Q: What is the target, and where does the binder sit?

A: It is hydrogenase maturation factor HypA from Eubacteriales. The site is the edge of a β-sheet and the helix beside it.

Q: Here is the target sequence: MHEMSYVLRLVNLAEEAAREQQAKRVTRILVSVGETSGVLPEYLHKYYTKAVQGTLLEGSVLETVDDPVVAVCSDCGLSYHPEKEHCYACPACGSNRADLSGGRGVKLVNIEIDGE

And the starting 71-residue minibinder: QLAKTIRIKVGGKTVIFFEENLFMALKAVRYYIENGLKDSLSVTFDKPDEDDEDDEIYEELIDEILDLLNQ

Co-folded model of the target and the binder:
């Protein structure tokens, strides 16, 4: 059950962070899912309720946000998402020279905790 | 063990931002101020003992958030 392993890692990280803040419970977590991570957000959601049972996250909401690859064209400076329709080249000038960022990993962005 | 965090307390809730996503705390502070929550807004910056003291990006982020809070 490889998808559950990803969810359990995120839950463990969130619970550790909550305990360091001496939180009584977690109400929400936000996770960024990198375009190139090989993880689909639907798998995280599918297993989340089960994964949080018995933790400080029980009853919490999982939210995800996409972390796409962003290219900055070295020739014209346009910021764009590489698309297959343009052979992954700059859509403005056709350059294949770009600096790439983003789109990697599955990361805990934040947690929300109740109380003070 | 988490390295750097930014904690935002607002409206009885606490939201904690981590490491590579600390810049999103700035967006959150801006959002809360724009929605009239400034009076209930408190921000805490946590830095572990082991981190380098010369993290310019983190310090610049702190300065921007403090500027928003003092406007």
């Amino acid at each position: 059950m490889h998808e559950m392993s990803y969810v359990l890692r995120l839950v463990n990280l969130a619970e550790e962070a909550a305990r360091e803040q001496q939180a009584k419970r977690v109400t929400r977590i936000l996770v960024s899912v990198g375009e190139t991570s090989g993880v689909l957000p639907e798998y995280l959601h599918k297993y989340y309720t089960k994964a949080v049972q018995g933790t400080l996250l029980e009853g919490s909401v999982l939210e995800t946000v996409d972390d796409p690859v962003v290219a900055v064209c070295s020739d014209c400076g346009l910021s764009y998402h590489p698309e297959k329709e343009h052979c992954y080249a700059c859509p403005a000038c056709g350059s294949n020279r770009a600096d790439l960022s983003g789109g990697r990993g599955v990361k805990l962005v934040n947690i929300e905790i109740d109380g003070e | 063990q988490l390295a750097k965090t930014i904690r935002i307390k607002v409206g009885g809730k606490t939201v904690i931002f981590f490491e590579e996503n600390l810049f999103m705390a700035l967006k959150a502070v801006r959002y809360y101020i724009e929605n009239g929550l400034k009076d209930s807004l408190s921000v805490t910056f946590d830095k572990p003992d082991e981190d380098d003291e010369d993290d310019e990006i983190y310090e610049e982020l702190i300065d921007e958030i403090l500027d928003l809070l003092n406007q």

How do they meet?

A: The binder's second strand pairs with the target's edge: Thr14, Ile16 and Phe18 make backbone hydrogen bonds to target Ile113, Ile111 and Val109. All structures and outcomes here are computed, not measured. Each candidate edits the baseline, the best binder so far.

Q: Binder loop residue Leu2 grazes target Ala17 and Glu20. If built, would Leu2Met beat the baseline?

A: Probably not; they are predicted to be even, so leucine stays. Methionine finds no lasting contact.

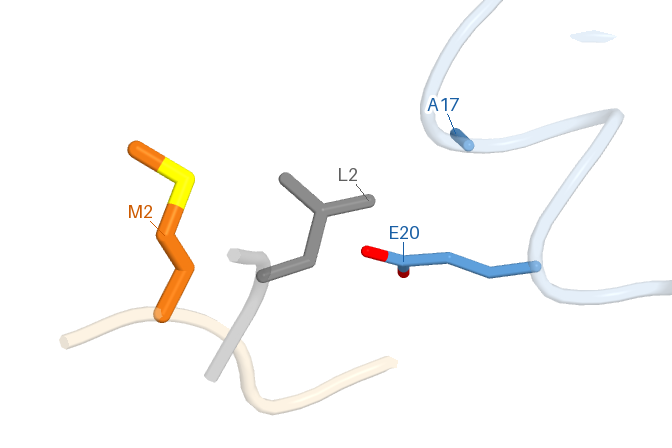
Leu2Met near target Ala17 and Glu20, with the old side chain gray, the new orange and target residues blue. These views use one predicted model apiece and draw its polar contacts as dashes; only those that persist from model to model count as bonds in the text.

Q: Lys13 salt-bridges target Glu112, and Phe18 lies against target Ala17, Leu108, Asn110 and Ile111. Does Lys13Glu/Phe18Tyr hold on as well?

A: No, predicted binding weakens, and no reliable pose emerges. Charge repulsion or a buried hydroxyl could be responsible.

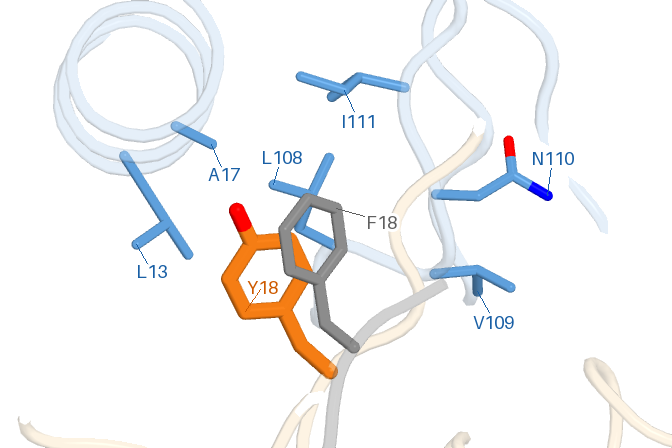
Phe18Tyr among target Ala17, Leu108 and Ile111.

Q: Should I prioritize Leu2Asn/Arg7Pro? Leu2 is peripheral, while first-strand Arg7 hydrogen-bonds to target Gln21.

A: Yes, predicted binding rises, making this the baseline. Asn2 has no stable contact, and Pro7 touches Gln21 without the hydrogen bond. Binder Ile16 gains packing against target Ile113, which may help, though neither edit can be credited alone.

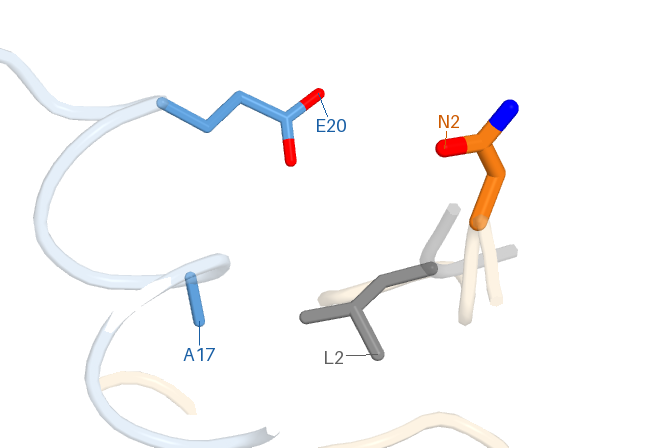
Leu2Asn near target Ala17 and Glu20.

Q: Phe17, on the pairing strand, rests against target Asn110. What is expected of Phe17Tyr?

A: Likely improved binding, so it is carried forward. Tyrosine keeps the same packing, and the contacts don't explain the gain.

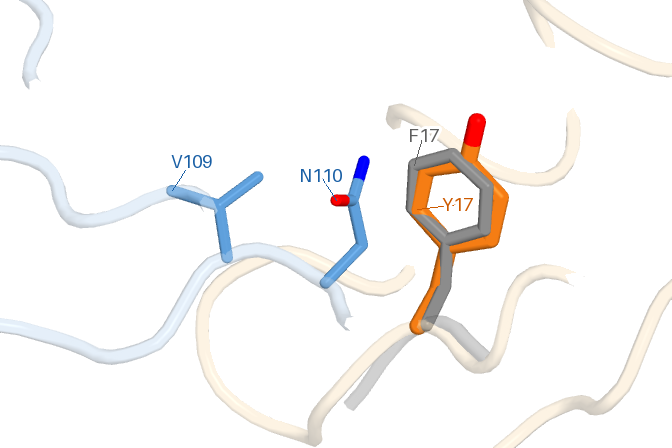
Phe17Tyr beside target Val109 and Asn110.

Q: Pro7 touches target Gln21, and third-strand Asp46 sits near target Glu20. Would Pro7Lys/Asp46Leu beat the baseline?

A: Most likely, by the prediction, and both edits stay. Lys7 hydrogen-bonds to target Gln21 and salt-bridges target Glu116, while Leu46 removes a like-charge pairing. Both plausibly suit this acidic surface.

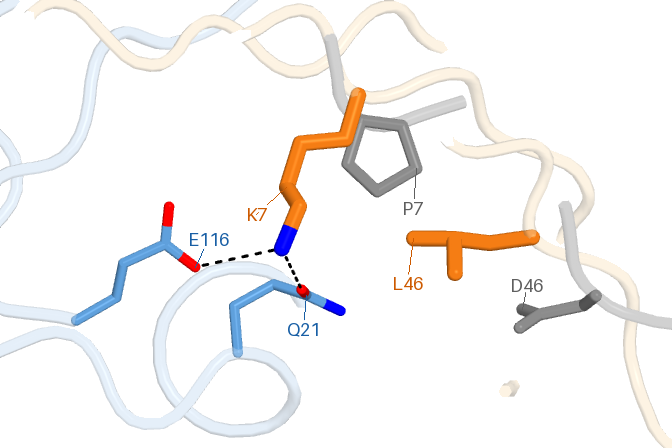
Pro7Lys/Asp46Leu with target Gln21 and Glu116.

Q: Tyr17 meets target Asn110, Phe18 sits between the target's helix and strand, Asn21 touches target Val109, and Leu46 brushes target Gln21. Does Tyr17Ser/Phe18Arg/Asn21Ala/Leu46Lys hold on as well?

A: No, it is predicted to hold far less well and cannot be placed confidently. Losing both aromatic rings is one possible cause.

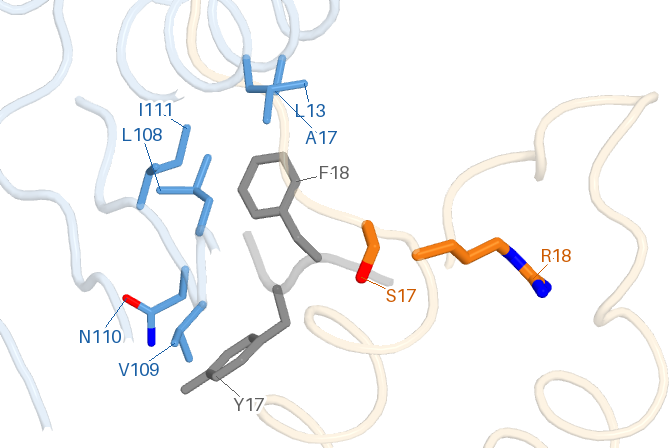
Phe18Arg and Tyr17Ser laid onto the earlier pose, near target Ala17, Asn110 and Ile111.

Q: Lys7 engages target Gln21 and Glu116; Ile16 nestles against target Gln21, Ile111 and Ile113. Is Lys7Tyr/Ile16Arg worth prioritizing?

A: No, predicted binding falls sharply. Arg16 salt-bridges target Glu20 but gives up packing against both isoleucines, and Tyr7 loses the Glu116 bridge. The new charge pair apparently cannot compensate.

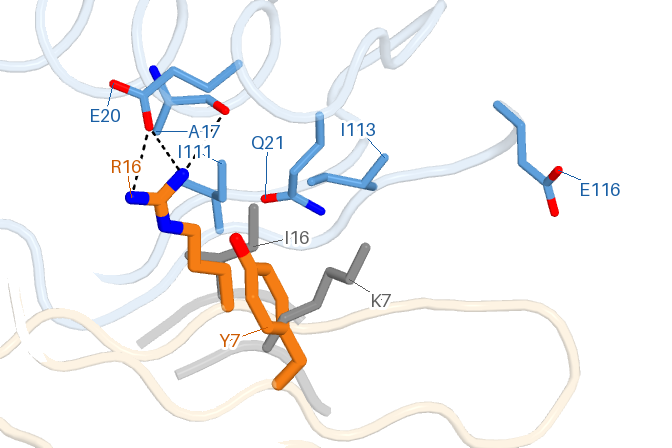
Lys7Tyr/Ile16Arg with target Glu20, Gln21, Ile111 and Glu116.

Q: Ala3 has no steady partner, Val15 touches target Asn110 and Glu112, Tyr17 meets target Asn110, and Asn21 meets target Val109. What is expected of Ala3Met/Val15Ile/Tyr17Phe/Asn21Glu?

A: Likely improved binding, and it becomes the baseline. Loop residue Glu21 salt-bridges target Lys107, Met3 grazes target Leu13, and Ile15 and Phe17 both touch Asn110. The bridge may help, but nothing isolates it or the return to phenylalanine.

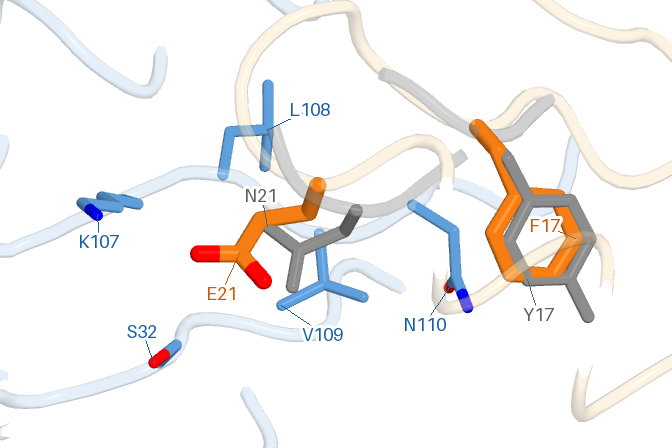
Asn21Glu and Tyr17Phe near target Lys107, Val109 and Asn110.

Q: Ile16 contacts target Gln21, Ile111 and Ile113, and Leu46 skims that glutamine. Would Ile16Met/Leu46Phe bind better?

A: Probably not; it is predicted to fall far short. Met16 loses Ile113, and Phe46 has no steady contact. Flexible methionine may fit less snugly than branched isoleucine.

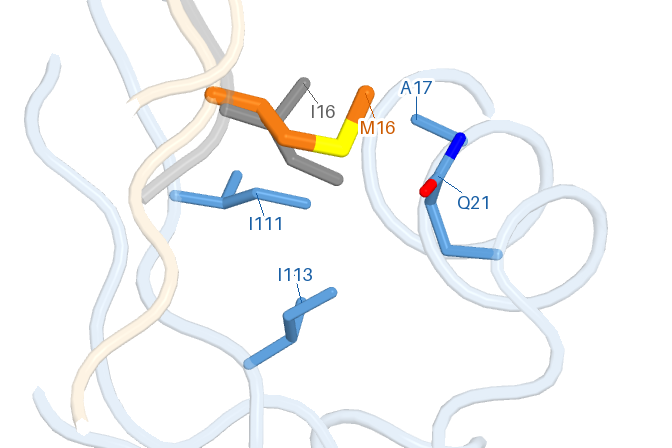
Ile16Met among target Gln21, Ile111 and Ile113.

Q: Gln1 brushes target Glu20 and Gln21, while Phe18 spans the target's helix and strand. Does Gln1Glu/Phe18Leu keep its grip?

A: No, its modelled grip is much weaker. Leu18 keeps the backbone bond but packs only against target Leu108, suggesting it is too small. Glu1 also brings negative charge near target Glu20.

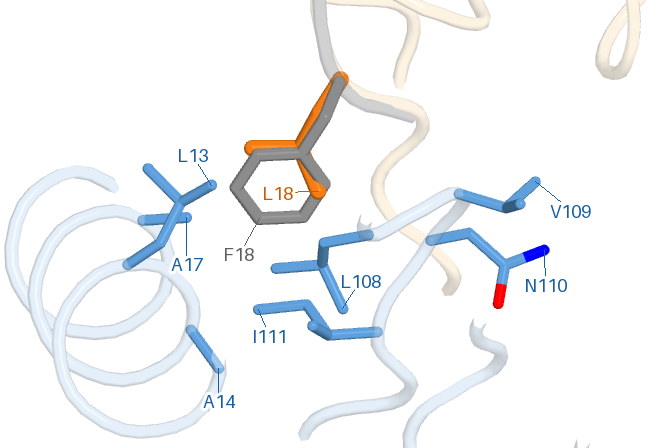
Phe18Leu among target Ala17, Leu108 and Ile111.

Q: Ile16 and Phe18 both touch target Ile111, and binder Glu20 and Glu21 contact target Lys107. Should I prioritize Ile16Phe/Phe18Trp/Glu20Ser/Glu21Ser?

A: No, expected binding drops steeply, with no dependable pose. Larger rings may crowd the groove between helix and strand, and serines cannot form salt bridges.

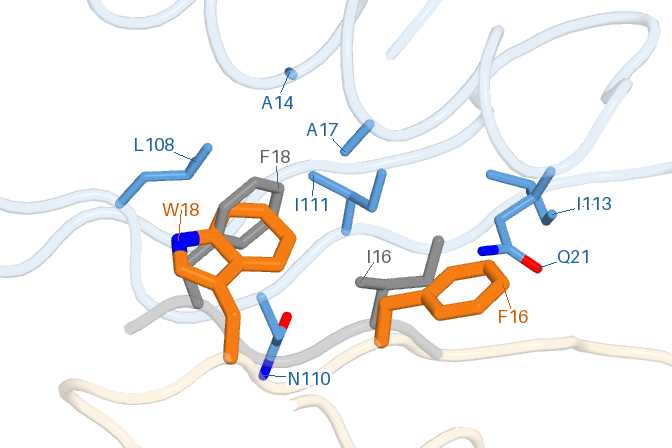
Ile16Phe and Phe18Trp near target Ala17, Leu108, Ile111 and Ile113.

Q: Ile15 lies against target Asn110, and Phe18 occupies that groove. What is the outlook for Ile15Leu/Phe18Arg?

A: Binding is predicted to be impaired. Leu15 shifts to target Glu112. Arg18 salt-bridges target Glu16 on the helix but loses the backbone bond to target Val109, probably a poor trade.

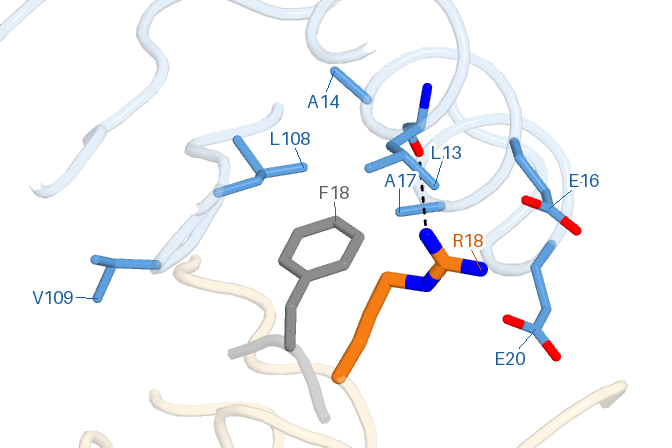
Phe18Arg with target Leu13, Glu16, Ala17 and Val109.

Q: Asn2 now hydrogen-bonds to target Glu20, and Leu46 skims target Gln21. Would Asn2Ile/Leu46Glu beat the baseline?

A: Probably not; the prediction puts it far behind. Ile2 touches target Glu16 but keeps only its backbone bond to target Glu20. Glu46 returns an acid near the acidic helix, which may also hurt.

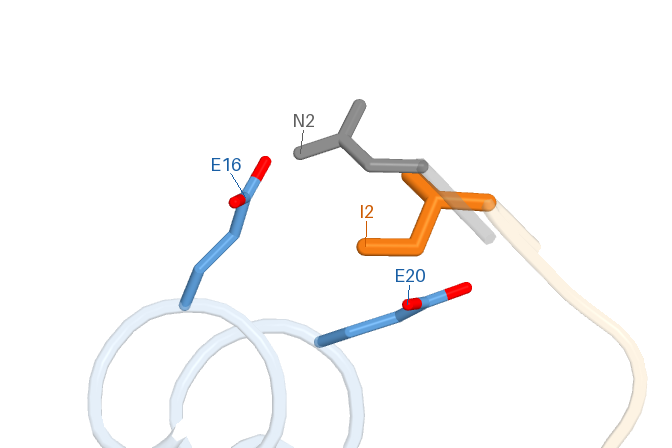
Asn2Ile beside target Glu16 and Glu20.

Q: Ile16Thr alters just the residue lying against target Gln21, Ile111 and Ile113. Does it hold on as well?

A: No, far less well in the prediction. Threonine keeps the backbone pairing and hydrogen-bonds to Gln21, but loses the hydrophobic packing. This lone edit suggests a polar bond cannot replace that packing.

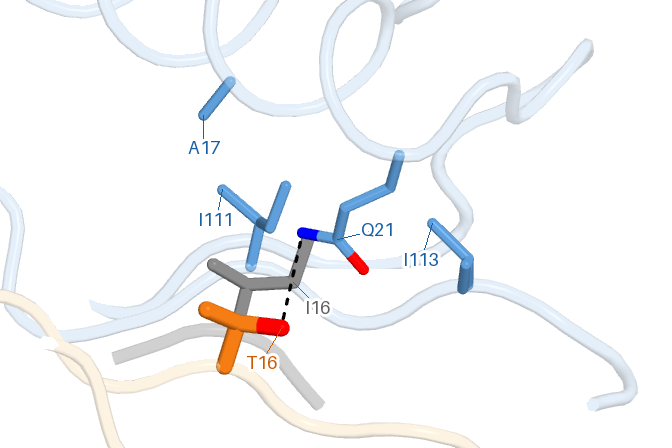
Ile16Thr among target Gln21, Ile111 and Ile113.

Q: Lys13 now touches target Glu112 without a salt bridge, and loop residue Asp49 has no regular partner. Should I prioritize Lys13Arg/Asp49Glu?

A: Yes, predicted binding rises, and both edits are kept. Arg13 bridges to Glu112 despite nearby target Arg28. Glu49 makes no lasting contact, so arginine's reach is the likelier explanation, though it isn't tested alone.

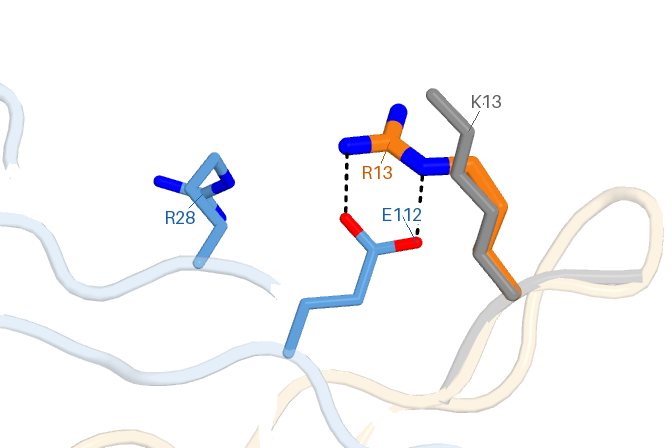
Lys13Arg with target Arg28 and Glu112.

Q: Thr14 touches target Ile113 and hydrogen-bonds to target Glu116; Phe17 covers target Asn110. What is expected of Thr14Phe/Phe17Ser?

A: Binding is likely to be greatly impaired. Phe14 keeps Ile113 but loses the Glu116 bond, binder Lys7 loses its bridge there too, and Ser17 only grazes the target strand. Any of these could contribute.

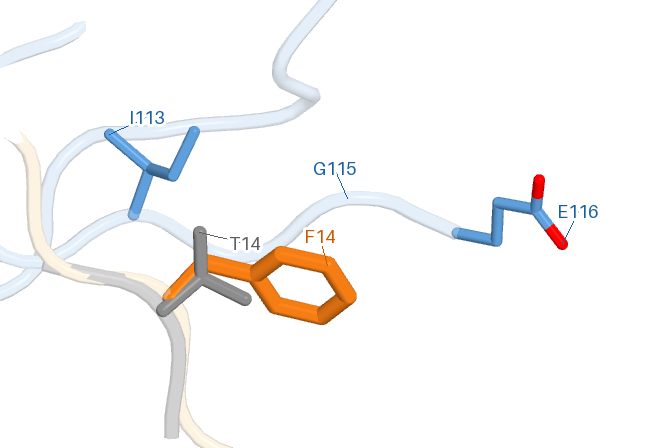
Thr14Phe near target Ile113, Gly115 and Glu116.

Q: Binder Glu20 leans on target Lys107, and Leu46 brushes target Gln21. Would Glu20Gln/Leu46Val come out ahead?

A: Probably not; it is predicted to fall short. Gln20 hardly reaches Lys107, and Val46 has no stable contact. Weaker charge attraction is a plausible reason.

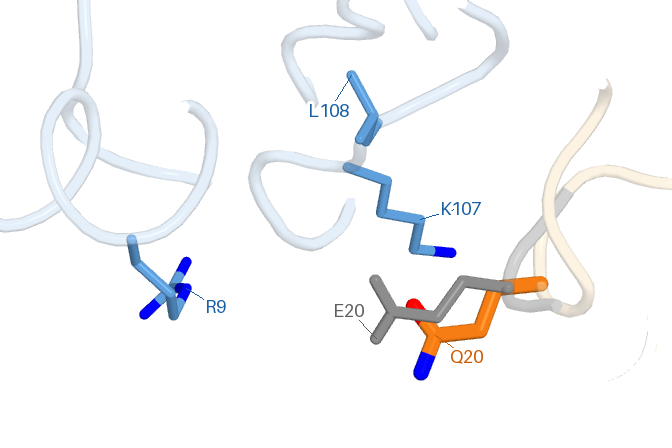
Binder Glu20Gln near target Arg9, Lys107 and Leu108.

Q: Lys7 and Thr14 engage target Glu116, Arg13 bridges target Glu112, and Ile16 meets target Ile111 and Ile113. Does Lys7Arg/Arg13Lys/Thr14Ile/Ile16Ser hold on as well?

A: No, its computed hold is far weaker. Lys13 keeps the bridge, but Arg7 and Ile14 lose Glu116. Ser16 trades packing for a hydrogen bond to target Gln21, as threonine does, probably at a similar cost.

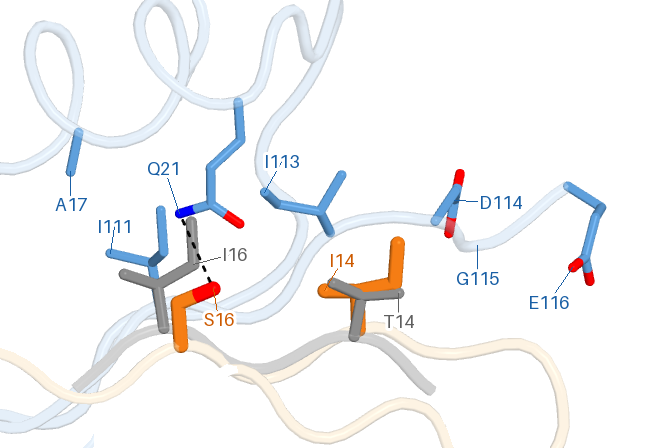
Ile16Ser and Thr14Ile with target Gln21, Ile111, Ile113 and Glu116.

Q: Which design is best overall?

A: The baseline reached with Lys13Arg/Asp49Glu, predicted to bind far better than the start, with a confidently modelled interface. Altogether it carries Leu2Asn/Ala3Met/Arg7Lys/Lys13Arg/Val15Ile/Asn21Glu/Asp46Leu/Asp49Glu.

Its sequence is: QNMKTIKIKVGGRTIIFFEEELFMALKAVRYYIENGLKDSLSVTFLKPEEDDEDDEIYEELIDEILDLLNQ

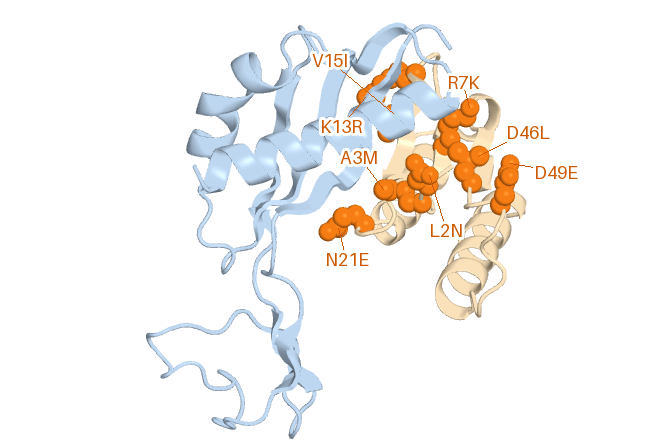
The final complex, target pale blue and binder pale orange, with side chains that differ from the start as orange spheres.

Q: So what does this target want from a binder?

A: The predictions favor a strand paired to the target's edge through binder positions 14, 16 and 18, with well-fitted hydrophobic side chains in the groove. Isoleucine at 16 has the clearest support. Phenylalanine suits 18: every candidate replacing it fares worse, though always alongside other edits. Position 17 accepts either phenylalanine or tyrosine, with tyrosine ahead in the direct comparison.

Around that core, they favor complementary polar groups, although the evidence comes from combined edits. These are Lys7 and Thr14 for target Glu116, Arg13 for target Glu112, Asn2 for target Glu20, and acids at binder positions 20 and 21 for target Lys107. They argue against polar, charged or differently shaped side chains at 16 and 18 and, more tentatively, against an acid at 46.